The target is a PqqD family protein, or possibly one domain of it, and the binder is a helical minibinder of 93 residues.

Target sequence: MNLEELAGSFPVRLPVWWGRRGAPGPHPELEGVTGRFVVIRHPKKFKRFEGVLAKIMRAPKELRRPLDDMNSLLWELCDGSRTFEEICALLDSTFHERIAPVKDRTAAAITRLNQLGLIGLSHKQFDGEWESGPGIDPSGELEAPDEKLNLDWD

Starting binder: SELKEEIIKKAEKYIEALENMGFDDEALEKFKALGKFVKENMEDTEEVISLLKEVKSASKKVSDENIKRVLLTGFYQLVSIFKRYLEEKEEKQ

This is the structural model for those sequences.
Amino acid sequence: MNLEELAGSFPVRLPVWWGRRGAPGPHPELEGVTGRFVVIRHPKKFKRFEGVLAKIMRAPKELRRPLDDMNSLLWELCDGSRTFEEICALLDSTFHERIAPVKDRTAAAITRLNQLGLIGLSHKQFDGEWESGPGIDPSGELEAPDEKLNLDWD
Amino acid sequence: SELKEEIIKKAEKYIEALENMGFDDEALEKFKALGKFVKENMEDTEEVISLLKEVKSASKKVSDENIKRVLLTGFYQLVSIFKRYLEEKEEKQ
Repeated sequence: MNLEELAGSFPVRLPVWWGRRGAPGPHPELEGVTGRFVVIRHPKKFKRFEGVLAKIMRAPKELRRPLDDMNSLLWELCDGSRTFEEICALLDSTFHERIAPVKDRTAAAITRLNQLGLIGLSHKQFDGEWESGPGIDPSGELEAPDEKLNLDWD
Repeated sequence: SELKEEIIKKAEKYIEALENMGFDDEALEKFKALGKFVKENMEDTEEVISLLKEVKSASKKVSDENIKRVLLTGFYQLVSIFKRYLEEKEEKQ
């Protein structure tokens, strides 16, 4: 995605299972924003023969994608309530030189998450709160997904 | 009932998300038709099942993987709620 596509858009988490891990780091004081590290559960789609091999080798059927501190805060900010520009301002005020130049770095991060099927762009403000589980306790374990969320679609 | 309201609320959230992401396709129209039908006719469970099948079929044809993920997630969440509705209906008989 380029800056024109992002301008004035509302990046929003798509319905995936994710959780929080560890103690809070730097973050703005906003509802639903904790500054904790985020781990995303991403189901791995097996092709016909890959599914058989994975069973034999006992390979996991899902990927657990830990995010670093800056991408974790980005993830928490992408609830559909904020424009790309507002997200950039909040990241800049939190991480300063670490995320400079903030628009390019944030655009690259959103593009990667979009390519992974984890974030979409909304043309309007949208409540992107899905029925994902609560954050992870400091032990680092993700809560089992609620089966009615049906996130493992074949 | 509570399950009827839950299905309607869930369907409306997915419709809003898809519209806000600029999606305009047969799959969205099937989703809207399902939501409208449930509001007035949820007791016609065979037609609800038929509409759910149409939603699934149209959703699988979508080429945008992000949009398809949203559509199929919504479909399966609605199926989950509807299965609980059918179970509740059977227990009352």

The site is mostly loops. Binder helix 1 lies against the target's Phe126 and Trp130, while helix 4 reaches Leu14, Pro15 and the tail around Trp153. Every structure and binding effect here is computed, not measured. Each mutant is built on the template, the best design so far, and compared with it.

Arg69Glu/Tyr76Leu: a far worse predicted binder. In the template, both helix 4 residues lie against the target's Trp153, and Tyr76 also meets Asn150. The mutant has no reliable pose to inspect, but a carboxylate plausibly suits an indole face and an acidic tail less well than arginine does.

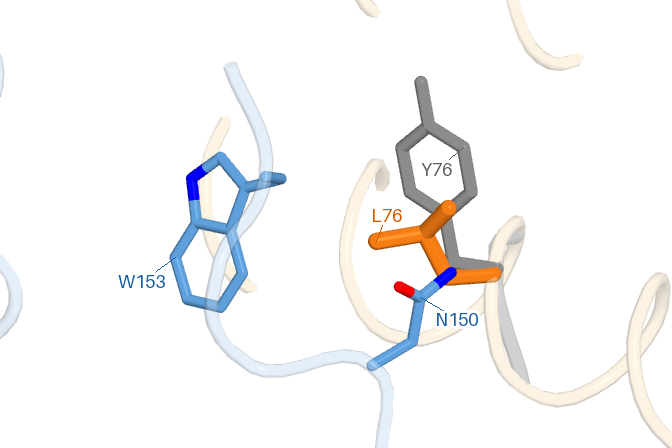
Tyr76Leu, overlaid on the template's pose near Asn150 and Trp153, with the old side chain gray, the new one orange and target residues blue. Throughout, dashed lines are the polar contacts of just the one model drawn; only those that persist from model to model count as bonds in the text.

The binder bearing Met21Asn/Leu28Val/Arg69Tyr is predicted to engage the target far less tightly than the template does. Met21 had covered the target's Leu14 and Arg69 its Trp153, while Leu28, in helix 2, had no lasting contact. No dependable pose emerges, though polar asparagine seems a poor partner for leucine.

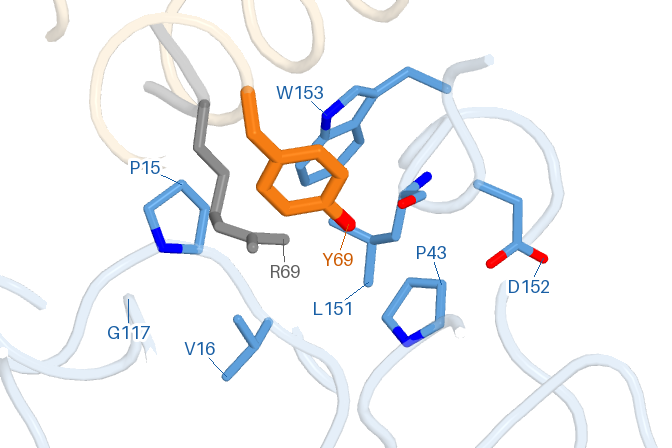
Arg69Tyr, overlaid on the template's pose near target Pro15, Val16 and Trp153.

The set Lys13Pro/Tyr14Arg/Asn20Ser is predicted to underperform the template. Pro13 still touches the target's Phe126 but loses lysine's contact with Trp130 and its hydrogen bonds to the Asp127 and Glu129 backbone; proline also tends to disturb helices. Arg14 stays on Trp130. Ser20 exchanges the backbone pairing with target His123 for bonds to Asn114 and Leu121, and the shifted binder pulls Arg69 and Leu72 off Trp153.

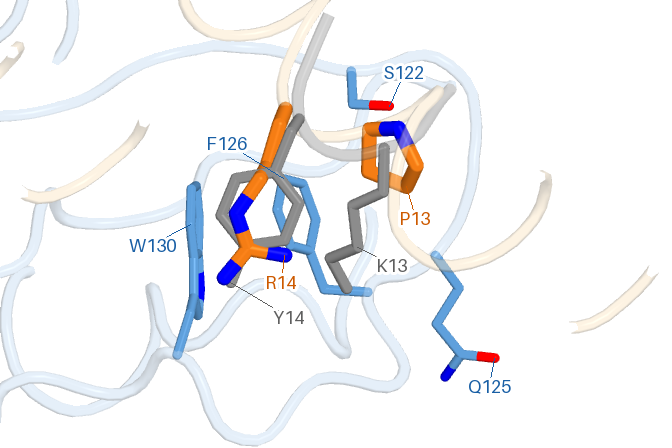
Lys13Pro and Tyr14Arg near target Phe126 and Trp130, with the old binder overlaid on the new pose.

Lys10His/Glu16Asp/Met21Asn: a much worse binder by prediction. These helix 1 positions had supplied a salt bridge to the target's Glu131 and packing against Phe126 and Leu14. The mutant cannot be placed with confidence, but each replacement is shorter and may fall short of its partner.

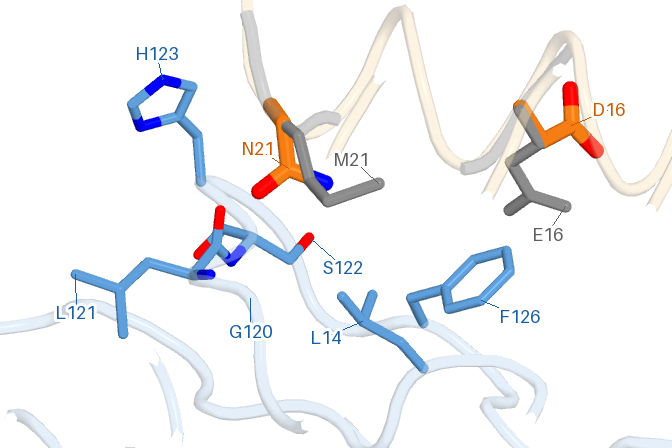
Met21Asn and Glu16Asp, overlaid on the template's pose near target Leu14 and Phe126.

With Asn20Phe/Arg69Ile, the binder is expected to hold the target far less tightly than the template does. Asn20 had paired with the target's His123 backbone and leaned on Lys124. A bulky ring might crowd that approach, and isoleucine lacks arginine's reach toward Trp153, but no trustworthy pose is available to check either idea.

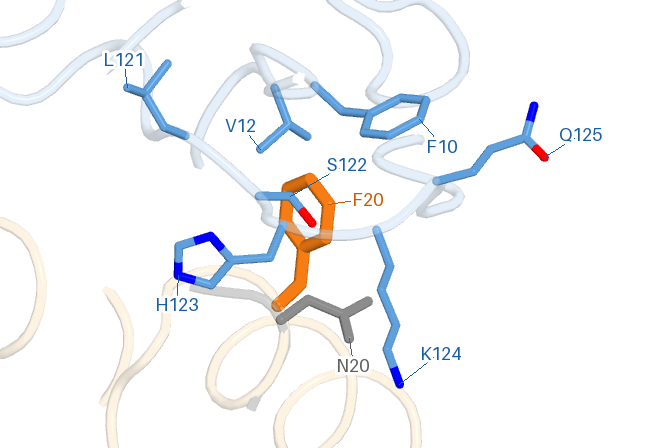
Asn20Phe, overlaid on the template's pose near target His123 and Lys124.

Lys10Arg/Gln77Glu ranks below the template in the prediction. Arg10 preserves the salt bridge to the target's Glu131. Glu77 gives up glutamine's packing on Leu149 and only grazes Glu131, a like charge, which makes it the likelier culprit. The pose also moves, taking binder Leu72 off Trp153.

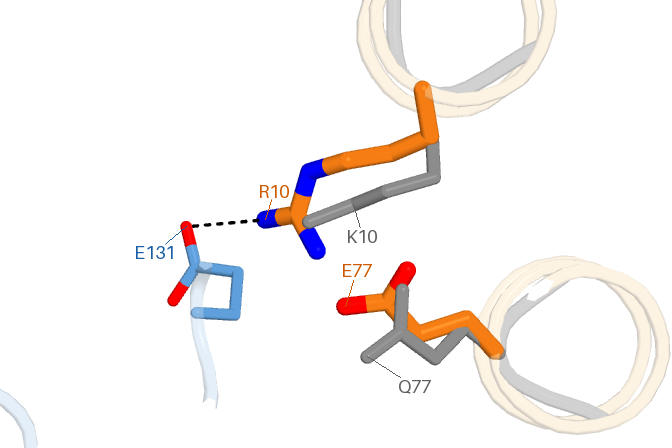
Gln77Glu and Lys10Arg near target Glu131, with the old binder overlaid on the new pose.

Asn20His/Gln77Asp: a far worse computed binder. The original residues met the target's His123, Lys124 and Leu149, and the mutant finds no convincing pose. An acid at binder position 77 may again be unwelcome, though histidine's share cannot be separated.

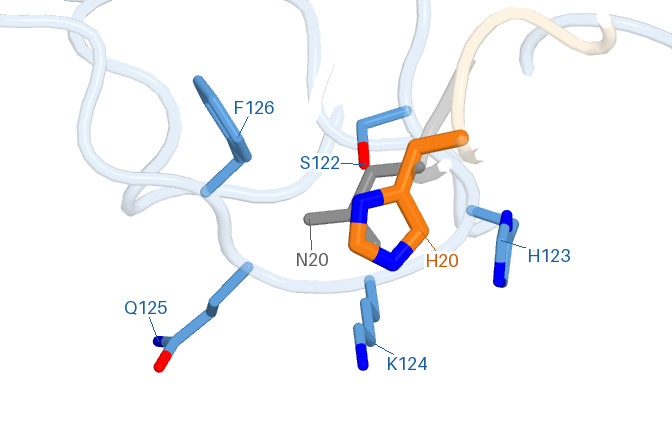
Asn20His near target His123, Lys124 and Phe126.

The binder carrying Lys13Glu/Tyr14Trp/Ala17Val is modelled as engaging far less tightly than the template. All three positions had rested on the target's Trp130, and the new pose is unreliable. Glutamate cannot donate lysine's hydrogen bonds and would face acidic Asp127 and Glu129, while the larger neighbors may crowd the aromatic rings.

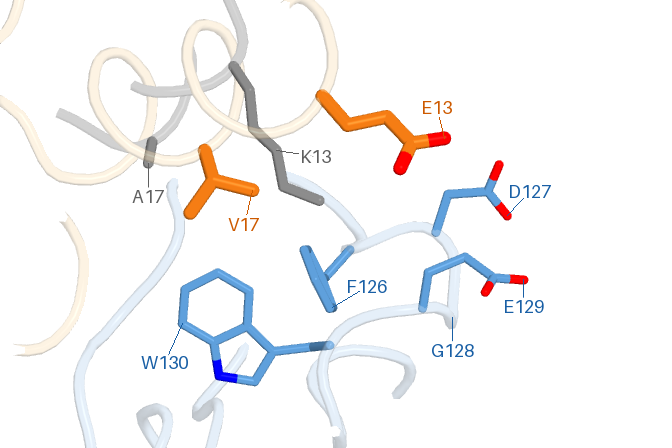
Lys13Glu and Ala17Val near target Phe126, Asp127, Glu129 and Trp130.

The set Glu16Val/Asn66Ser/Tyr76Gln is predicted to outperform the template. Val16 keeps the contact with the target's Phe126, now with a nonpolar side chain. Asn66 had touched Leu14 and bonded to the Asn114 backbone; Ser66 hydrogen-bonds to both backbone and side chain of Asn114, and to the Ile119 backbone. Gln76 retains Trp153 but not Asn150.

The pose shifts, and binder Arg69 gains packing on Val16 and Gly117 and a bond to the Leu116 backbone. The smaller serine may let helix 4 settle closer, although no mutation is tested alone. All three carry forward into the new template.

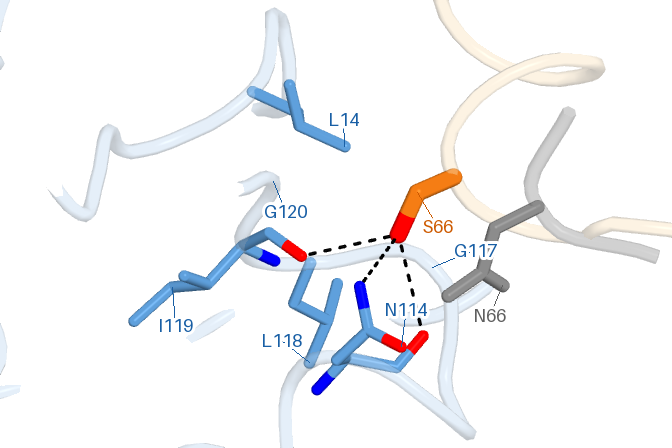
Asn66Ser near target Leu14, Asn114 and Ile119.

Met21Phe/Ile49Val/Lys83Tyr: a far worse predicted binder. Phe21 extends methionine's Leu14 contact to the target's Val12, Leu121, Ser122 and Trp130, while binder positions 49 and 83 make no persistent contact before or after. However, the pose moves: Lys13 loses Trp130 and a salt bridge to Asp127, and Leu72 loses Trp153. The ring may win its packing by displacing the rest of the binder.

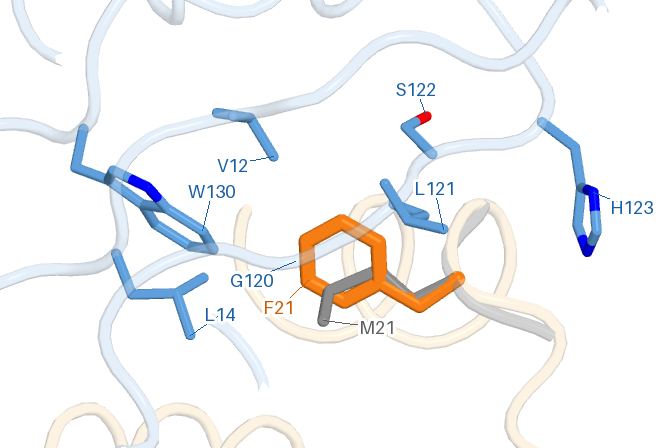
Met21Phe near target Val12, Leu14, Leu121 and Trp130.

The binder bearing Lys68Leu/Leu72Lys is predicted to engage the target far more tightly than the template does. Lys68 had no stable contact, whereas Leu68 packs against the target's Trp153, and Lys72 keeps leucine's contact with that ring. Binder Ser59 joins them as Gln76 lets go, and Thr73 gains a hydrogen bond to the Pro15 backbone.

The swap appears to give the indole a better pocket, with leucine as a nonpolar wall and lysine offering a long aliphatic stem and a positive charge near the acidic tail. Both mutations pass into the new template.

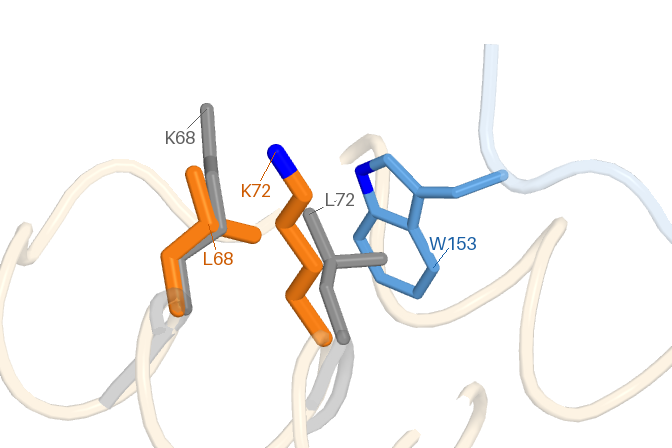
Lys68Leu and Leu72Lys around target Trp153.

Asn20Asp/Ser59Arg/Glu65Asp falls far below the template in the prediction. The replaced residues met the target's His123, Trp153 and Gln115, respectively. Arginine in helix 3 could overfill the space beside Trp153, but without a credible pose the cause remains open.

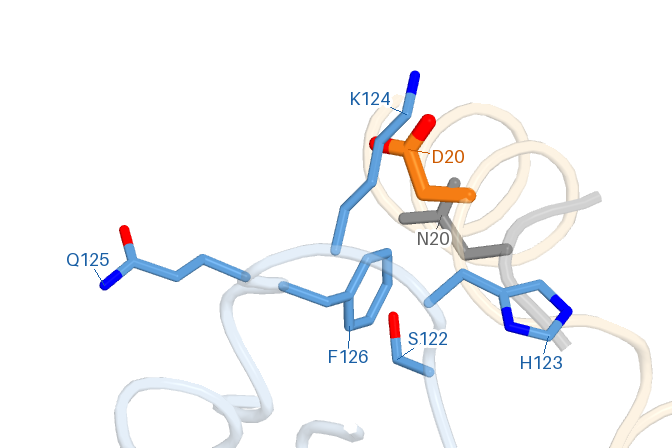
Asn20Asp, overlaid on the template's pose near target His123 and Lys124.

Lys56Tyr/Leu71Ile/Lys83Tyr: a much worse modelled binder. Tyr56 stays against the target's Trp153 but loses lysine's bond to the Asp152 backbone, and Ile71 loses a marginal Trp153 contact. Lys83, which in this template forms a salt bridge with Glu143 and touches Asp146, gives way to a tyrosine that holds neither. Binder Leu52, Lys53 and Val79 also release Leu151, suggesting that the lysines help hold the tail in place.

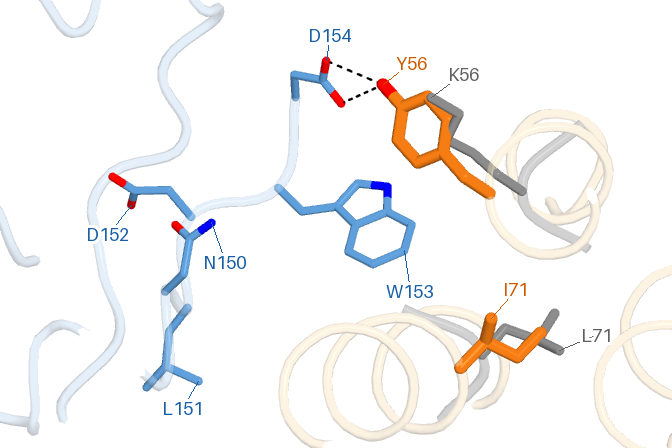
Lys56Tyr and Leu71Ile near target Leu151, Asp152 and Trp153.

With Ser59Tyr/Glu65Arg/Arg69Met, the binder is expected to engage less tightly than the template. Tyr59 loses the target's Trp153, and Arg65 only brushes Gln115, where glutamate had packed. Met69 retains Leu14 and Val16 but cannot make arginine's hydrogen bonds to the Leu116 and Gly117 backbone. In the shifted pose, helix 3 lets go of Leu151 and Asp152. New contacts, including a salt bridge from binder Lys72 to Asp154, apparently do not compensate.

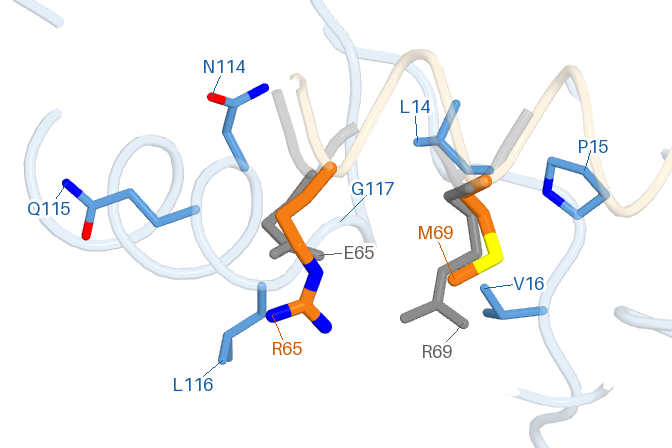
Arg69Met and Glu65Arg near target Leu14, Val16, Gln115, Leu116 and Gly117.

The pair Lys56Gln/Ser59Glu is predicted to underperform the template. Gln56 keeps the bond to the target's Asp152 backbone but trades Trp153 for packing on Leu151 and Asp152. Glu59 loses Trp153, as do binder Lys72 and Phe75, and Thr73 loses its Pro15 bond. Removing a positive charge and adding a negative one beside the acidic tail plausibly loosens the pocket.

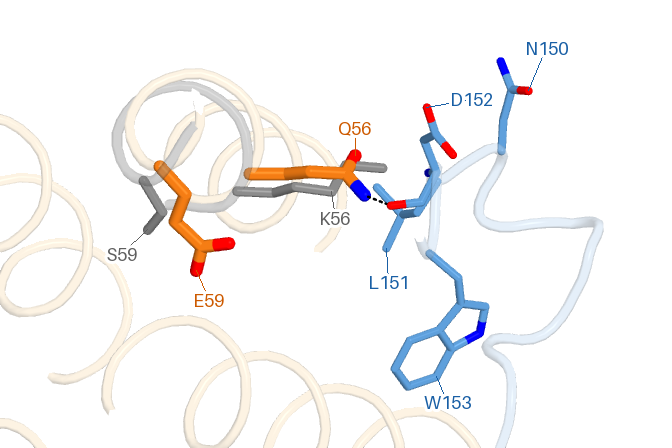
Lys56Gln and Ser59Glu near target Leu151, Asp152 and Trp153.

The best design overall carries Glu16Val/Asn66Ser/Lys68Leu/Leu72Lys/Tyr76Gln. It is predicted to bind far better than the start, with a confidently modelled interface.

Final binder: SELKEEIIKKAEKYIVALENMGFDDEALEKFKALGKFVKENMEDTEEVISLLKEVKSASKKVSDESILRVLKTGFQQLVSIFKRYLEEKEEKQ

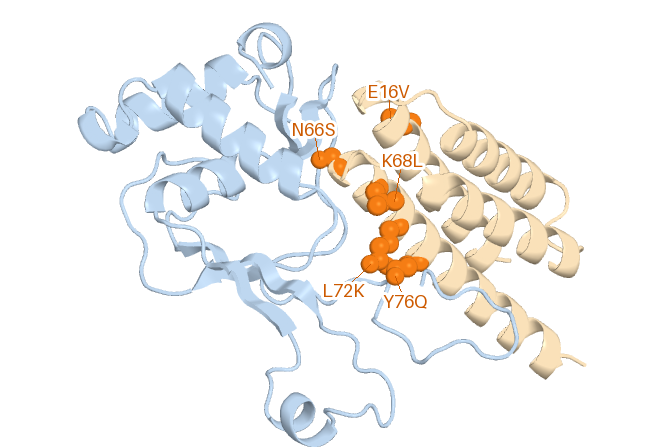
The final complex, with the target pale blue, the binder pale orange and side chains that differ from the start as orange spheres.

The predictions favor enclosing the target's Trp153 between binder helices 3 and 4, with nonpolar Leu68 and Phe75, small Ser59, and long, positive Lys56 and Lys72. Binder Ile49, Leu52, Lys53 and Val79 cover the nearby Leu151, and Lys83 pairs with Glu143. Against the target backbone from Asn114 to Ile119, they favor hydrogen-bond donors: a small serine at 66 and arginine at 69. On helix 1, they favor lysines at 10 and 13 for the acidic loop, compact Val16 and Ala17 on Phe126, Tyr14 on Trp130, and Asn20 paired with His123.

The computed results argue against acids at binder positions 13, 59, 69 and 77, bulk at 21 and 59, proline within helix 1, and replacing Asn20 or Arg69. Since mutations always come in groups, each of these single-position preferences is an inference.